Fitting a minibinder to leucine dehydrogenase

A glycine sits midway along a helix of leucine dehydrogenase from the FCB group, leaving a patch with no side chain in the way. That helix and a neighboring strand form the site for a 65-residue minibinder. Every structure and binding outcome here is computed from models, with nothing measured.

The target: MQNSNASLFEMMGQFGHQNLLFCNDEAVGLKAIVAIHDTTLGPAIGGVRMLPYNTTEEAIEDALRLSKAITYKAAVAGLNLGGGSAIIIGNHRTDKTEILLRRLGQFVEGLNGNFIASIDVGTTQKDLEYIHTETNYVAGLPESLNGGGDTTIFAARGVFYGIKAAIKELYGDDSLAGRKVAVQGVGSVGEHLVAMLRNENARVYVSDMTEERQNENCSQV

The starting binder: DPWIFVFLGDVDAYYEQIDKLPDIPGAIFVFATDPDEPPTNIPKGSLAVYVNKDDPDDIRIIEIE

The two are predicted to dock like this:
Amino acid sequence: MQNSNASLFEMMGQFGHQNLLFCNDEAVGLKAIVAIHDTTLGPAIGGVRMLPYNTTEEAIEDALRLSKAITYKAAVAGLNLGGGSAIIIGNHRTDKTEILLRRLGQFVEGLNGNFIASIDVGTTQKDLEYIHTETNYVAGLPESLNGGGDTTIFAARGVFYGIKAAIKELYGDDSLAGRKVAVQGVGSVGEHLVAMLRNENARVYVSDMTEERQNENCSQV
Amino acid sequence: DPWIFVFLGDVDAYYEQIDKLPDIPGAIFVFATDPDEPPTNIPKGSLAVYVNKDDPDDIRIIEIE
Repeated sequence: MQNSNASLFEMMGQFGHQNLLFCNDEAVGLKAIVAIHDTTLGPAIGGVRMLPYNTTEEAIEDALRLSKAITYKAAVAGLNLGGGSAIIIGNHRTDKTEILLRRLGQFVEGLNGNFIASIDVGTTQKDLEYIHTETNYVAGLPESLNGGGDTTIFAARGVFYGIKAAIKELYGDDSLAGRKVAVQGVGSVGEHLVAMLRNENARVYVSDMTEERQNENCSQV
Repeated sequence: DPWIFVFLGDVDAYYEQIDKLPDIPGAIFVFATDPDEPPTNIPKGSLAVYVNKDDPDDIRIIEIE
């Protein structure tokens, strides 16, 4: 970590963070960071995110950003909660095991209720159940706290790359220019997807299942 | 150029529409779906793309025979 202690405390001070905890257990492959931004209004709550960060600095920055965002969202919503986040460094498709998640739960228990773990990118309800075997400080995020990141954009990206992969398989390249794409189910995921498709010059047609059925026509956007 | 049909809602939306879609050879059907409840009755000769709603990096592409 370049300029480790001086740079890290400067970042924490600039963002206003109370704690940054490093959780390490080589026996189970756990490398995690728990960030607690502010507990003035109540315990910190935040998602457990698992991604294969390229550097520890990337993981630290994500932990600080996510936890700070939740503090401000909670304040705006009038909730008696602070912002937190937990980052597991690793590939959630290959490195995520029950014993790793239970070990994280033990670290969360040791925080004595200062951090409440929830779902984020790379973890599921089942994963939180493993954490829950070791600690009671697990909860779903209130709906007004949209999680630590915009998970709808990740869902939209998955669909977008699925489309490009299919086109590449059929035609040998992944260009969407001029291709006709009909999107059903307009919502936050749909809005992100349509923007991505339009940026690729696709011909995008959208419909709302509950309303557009009467017209039989999709509107090109 | 084939149509690409993308279904972001639950699978019931797809089932309500499938009988009304024209028979378009080589159409691509894209679903953001529960991996335990994949859609059925996709037209033969189509390419089906399943994007796991719980893991968007899990993408499966299947030619419908």

The binder's first strand pairs with the target's backbone at Lys180, Ala182 and Gln184, while its other strands cover the helix around that glycine, Gly162. Below, residues numbered up to 65 are the binder's, and higher numbers are the target's. Each variant is built on the best design so far and compared with it.

Problem: Will the target be bound less tightly after Ala32Leu/Glu63Arg?

Solution: No, more tightly, the models predict. Ala32 only grazes the target's Val159, whereas leucine reaches far enough to rest on both Ala155 and Val159. Arg63 brushes Glu169 and Leu170, where glutamate had no steady contact. Better nonpolar packing and a more suitable charge could each contribute. Both mutations are carried forward.

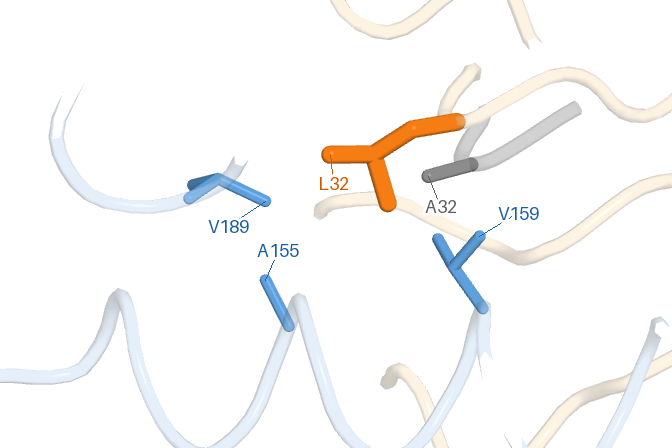
Ala32Leu beside Ala155, Val159 and Val189, with the old side chain gray, the new one orange and target residues blue. In every panel, a dashed line is a polar contact in that particular model; some don't hold up in repeat predictions, and the text doesn't count them.

Problem: What does Ala13Pro/Leu32Phe do to binding?

Solution: It weakens predicted binding. Phe32 touches the same target residues as leucine, and Pro13 adds only a glancing contact with Met209, while the binder's Leu8 loses Leu193. Proline may strain the binder's helix, or the ring may fit poorly. Leu32 and Ala13 stay.

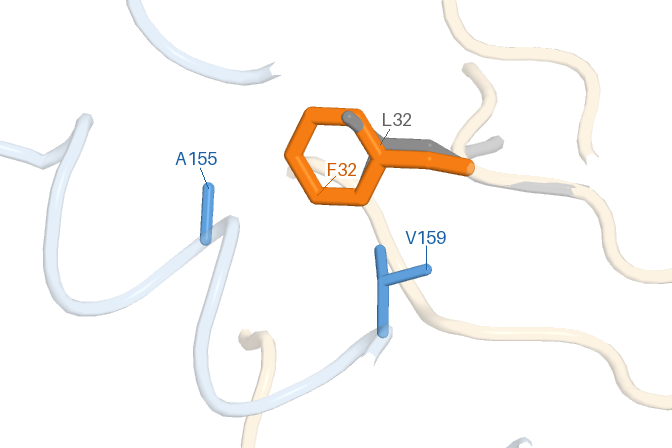
Leu32Phe near Ala155 and Val159, with the old binder laid onto the new pose.

Problem: How would you describe the impact of Ile4Tyr/Ile59Tyr on binding?

Solution: Strongly negative, by prediction. Tyr4 keeps isoleucine's contacts and also reaches Arg179, which loses its salt bridge to the binder's Asp1. Tyr59 gives up Gly158 and Tyr161, keeps Gly162 and picks up Ala165. Bulky rings may be awkward against this helix, though either could be responsible. Both isoleucines remain.

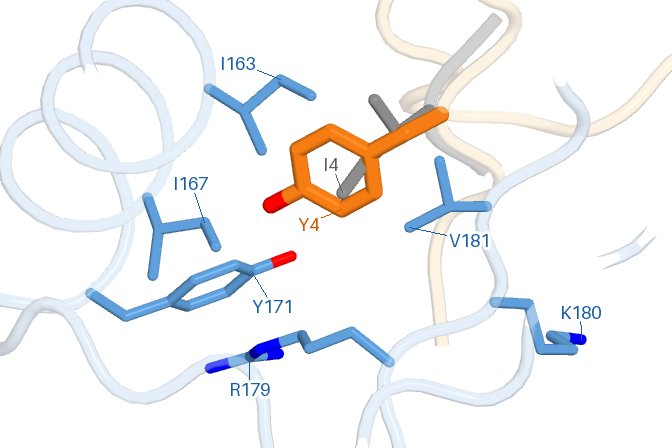
Ile4Tyr among the target's Ile163, Ile167, Arg179 and Val181.

Problem: With Leu8Phe/Val30Leu, would the binder hold the target more firmly?

Solution: No, it is expected to hold far less firmly. Leu8 nestles among Val159, Val183, Val189 and Leu193 and forms a backbone hydrogen bond with Gln184. Phenylalanine gains Gly190 but loses Val159, Leu193 and that bond, suggesting it does not fit the pocket. Leu30 extends from Ile163 to Val159 and Gly162, possibly crowding the area. Neither is kept.

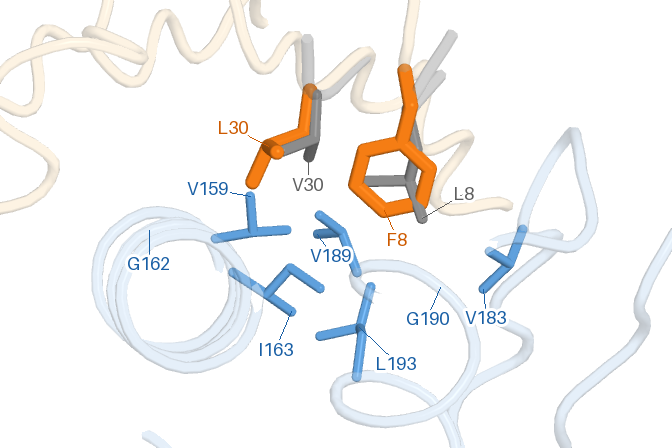
Leu8Phe/Val30Leu with Val159, Gly162, Ile163, Val183, Val189 and Leu193.

Problem: Would Leu32Glu/Arg63Tyr be a gain or a loss for binding?

Solution: A predicted loss. Glu32 merely skims the nonpolar patch that leucine covered, an unwelcoming place for a charge. Tyr63 finds no steady partner, where arginine was at least near the acidic Glu169. The variant is dropped.

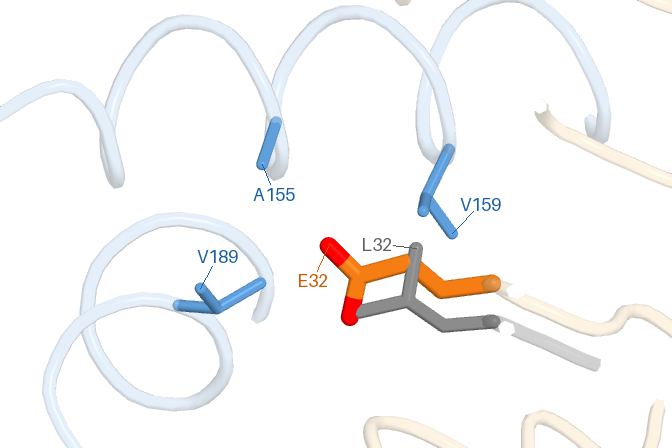
Leu32Glu facing Ala155, Val159 and Val189.

Problem: How would binding shift if the binder took on Gln17Phe/Ile61Leu?

Solution: It is predicted to strengthen. Leu61 keeps isoleucine's contact with Ala165 and adds Glu169. Phe17 gives up a hydrogen bond to Gln184 and has no steady target contact, but the binder's Ala13 now meets Gln184, and Leu47 meets Glu169. The binder may settle more snugly, though neither mutation can be credited alone. This becomes the best design so far.

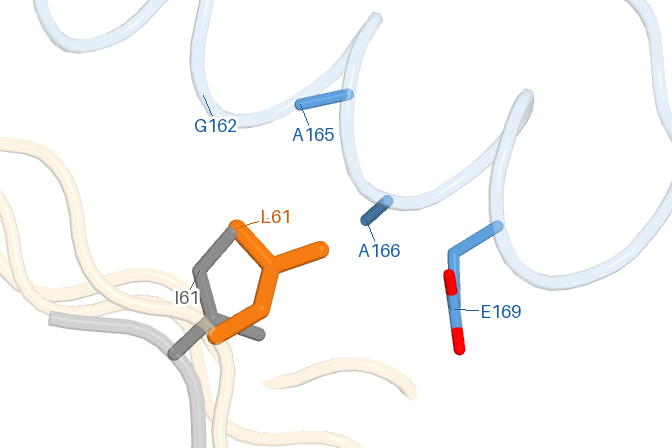
Ile61Leu alongside Gly162, Ala165, Ala166 and Glu169.

Problem: Will the target be bound less tightly after Pro2Val/Glu65Asp?

Solution: No, about equally tightly in the models. Valine leans on Tyr171 as proline does, and position 65 has no steady target contact with either acid. Neither mutation is adopted.

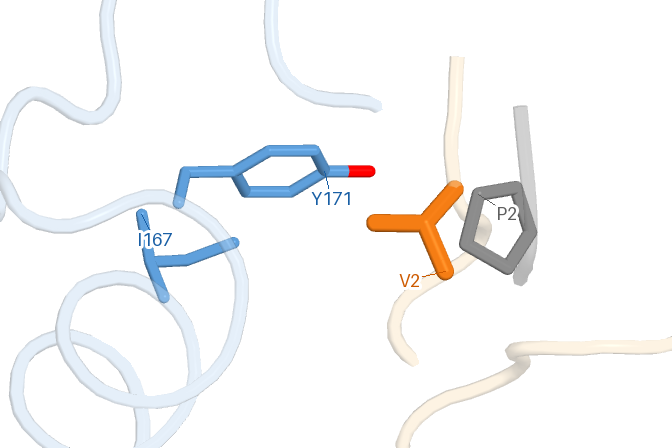
Pro2Val next to Ile167 and Tyr171.

Problem: What does Glu16Arg/Asp55His do to binding?

Solution: Nothing notable; predicted binding holds steady. Position 16 just brushes Met209 with either charge. His55 abandons aspartate's hydrogen bond to His92 and salt bridge with Arg93, so those polar links appear dispensable. The best design so far is unchanged.

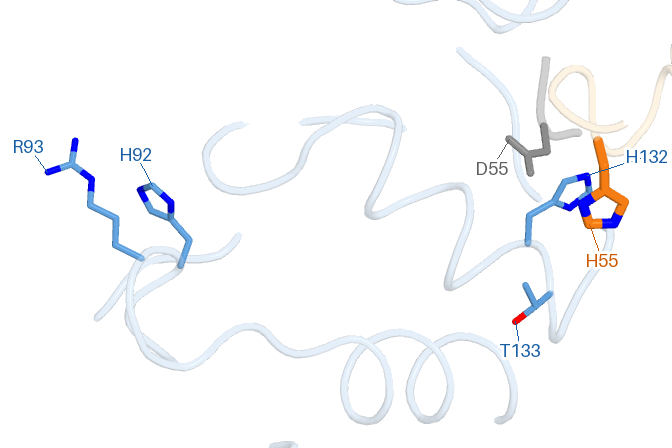
Asp55His near the target's His92 and Arg93.

Problem: How would you describe the impact of Val6His/Pro56Ser on binding?

Solution: Very negative, according to the models. His6 keeps the strand pairing but trades valine's Ile163 and Val183 for Val159 and Leu193. The binder's Leu8 loses those very residues and its backbone bond to Gln184, as though pushed aside. Ser56 also swaps proline's packing on Phe154 and Ala155 for a hydrogen bond to the Phe154 backbone. Both are discarded.

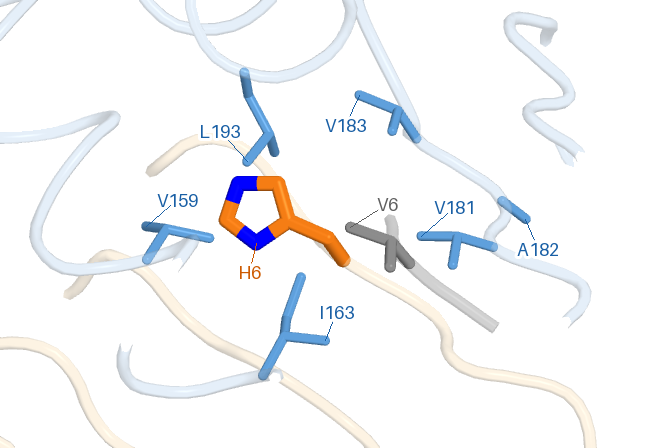
Val6His amid Val159, Ile163, Val183 and Leu193.

Problem: With Pro2Arg/Lys53Ile, would the binder hold the target more firmly?

Solution: No, computed binding is about as firm as before. Arg2 lies against Leu170 and makes a backbone hydrogen bond to Tyr171 in place of proline's packing, apparently an even exchange. Position 53 has no steady target contact either way. The variant is set aside.

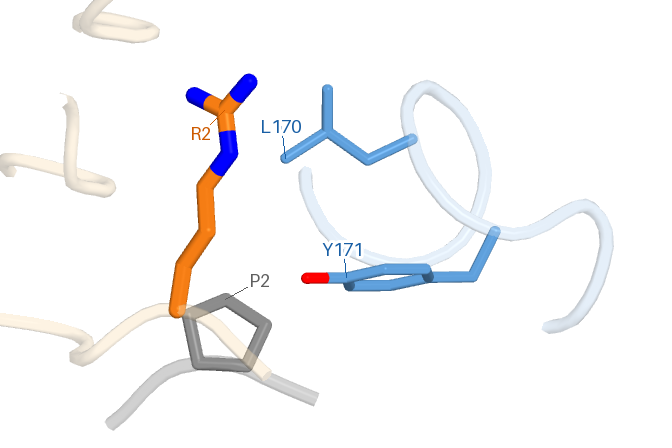
Pro2Arg beside Leu170 and Tyr171.

Problem: Would Pro2Lys/Phe5Tyr be a gain or a loss for binding?

Solution: Neither, by prediction. Lys2 makes the same contacts as arginine did, and Tyr5 rests on Ala182 just like phenylalanine, its hydroxyl finding no target partner. Pro2 and Phe5 stay.

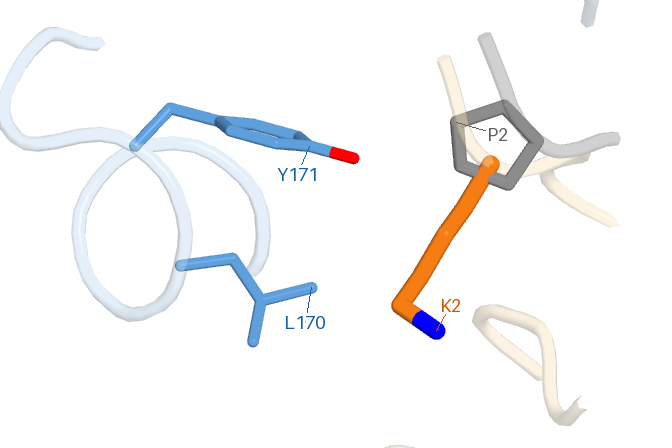
Pro2Lys with Leu170 and Tyr171.

Problem: How would binding shift if the binder took on Asp1His/Asp57Thr?

Solution: It is not expected to shift appreciably. His1 replaces the Arg179 salt bridge with packing and a hydrogen bond, and adds a backbone bond to Lys180. Thr57 loses a backbone bond to Arg93, and the binder's Asp55 loses its salt bridge there too, again suggesting that this target loop matters little. Neither mutation is retained.

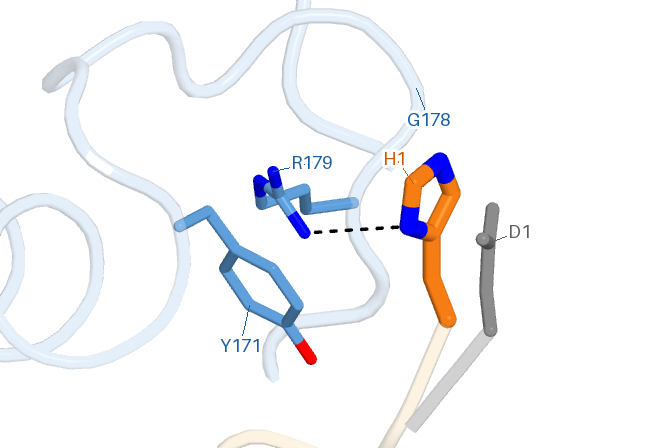
Asp1His near Tyr171, Gly178 and Arg179.

Problem: Will the target be bound less tightly after Val6Phe/Arg63Tyr?

Solution: Yes, much less tightly, the models say. Like histidine, Phe6 leaves Ile163 and reaches Val159 and Leu193, while the binder's Leu8 loses both, along with Val183. A ring here seems to compete with Leu8 for room. Tyr63 packs against Glu169 and Leu170 but cannot form the salt bridge that Arg63 by now makes with Glu169. The variant is rejected.

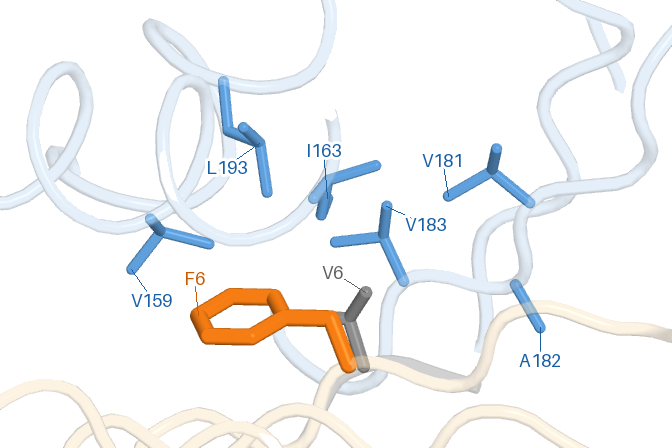
Val6Phe among Val159, Ile163, Val183 and Leu193.

Problem: What does Ala13Val/Lys20Asp do to binding?

Solution: It weakens binding in the models. Ala13 tucks against Gln184 and Met209, whereas valine makes no steady contact. Position 20 has none before or after. Valine and aspartate both favor helices less than the residues they replace, so the cause may lie within the binder. Neither is carried forward.

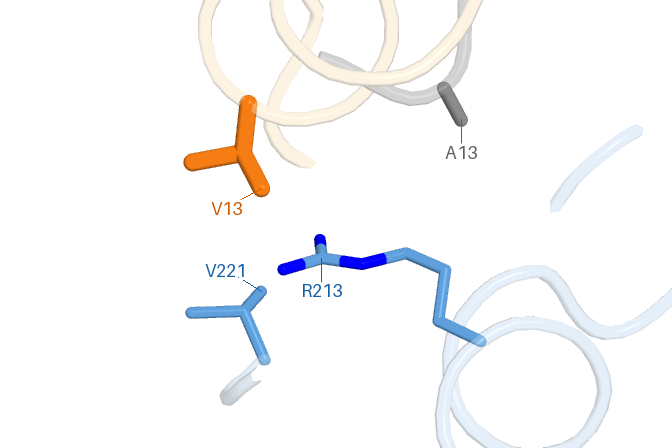
Ala13Val with the target's Arg213 and Val221, the old binder laid onto the new pose.

Problem: How would you describe the impact of Leu8Asn/Val30Met on binding?

Solution: Negative, as predicted by the models. Polar Asn8 retains only Val189 from leucine's pocket and loses the backbone bond to Gln184. Met30 spreads onto Val159 and Gly162, as leucine did, while the binder's Val6 loses Ile163. An underfilled pocket is a plausible cause, but crowding from position 30 could contribute. Leu8 and Val30 stay.

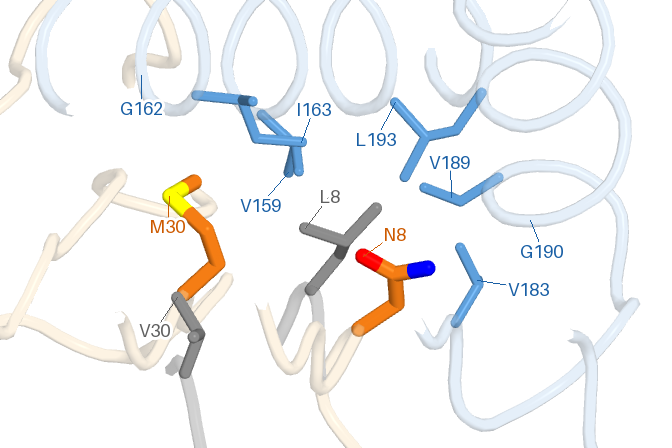
Leu8Asn/Val30Met with Val159, Gly162, Ile163, Val183, Val189 and Leu193.

The best design overall carries Gln17Phe/Ala32Leu/Ile61Leu/Glu63Arg. It is predicted to bind far better than the starting binder, and its modelled interface is a confident one.

Its sequence: DPWIFVFLGDVDAYYEFIDKLPDIPGAIFVFLTDPDEPPTNIPKGSLAVYVNKDDPDDIRLIRIE

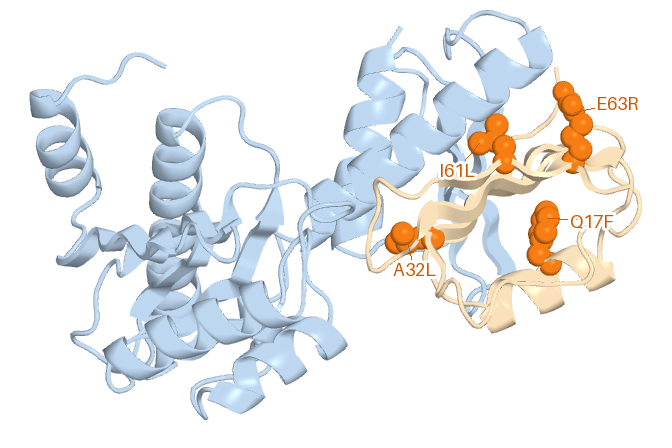
The final complex, with the target pale blue, the binder pale orange and side chains that differ from the start as orange spheres.

For this target, the predictions favor a paired strand with compact, nonpolar side chains: Ile4 against Ile163, Ile167 and Val181, Val6 against Ile163 and Val183, and Leu8 in the pocket bounded by Val159, Val183, Val189 and Leu193. Across the target helix, they favor Val30 on Ile163, Leu32 on Ala155 and Val159, Ile59 over Gly162, and Leu61 and Arg63 near Glu169, with a small Ala13 beside Gln184. Binder positions 1, 2, 55 and 57 appear tolerant of change.

Since every variant pairs two mutations, these preferences are inferences. The models argue against rings at binder positions 4, 6, 8, 32, 59 and 63, polar side chains at 8 and 32, longer ones at 30, and proline or valine at 13. Above all, they favor leaving Leu8 room to fill its pocket.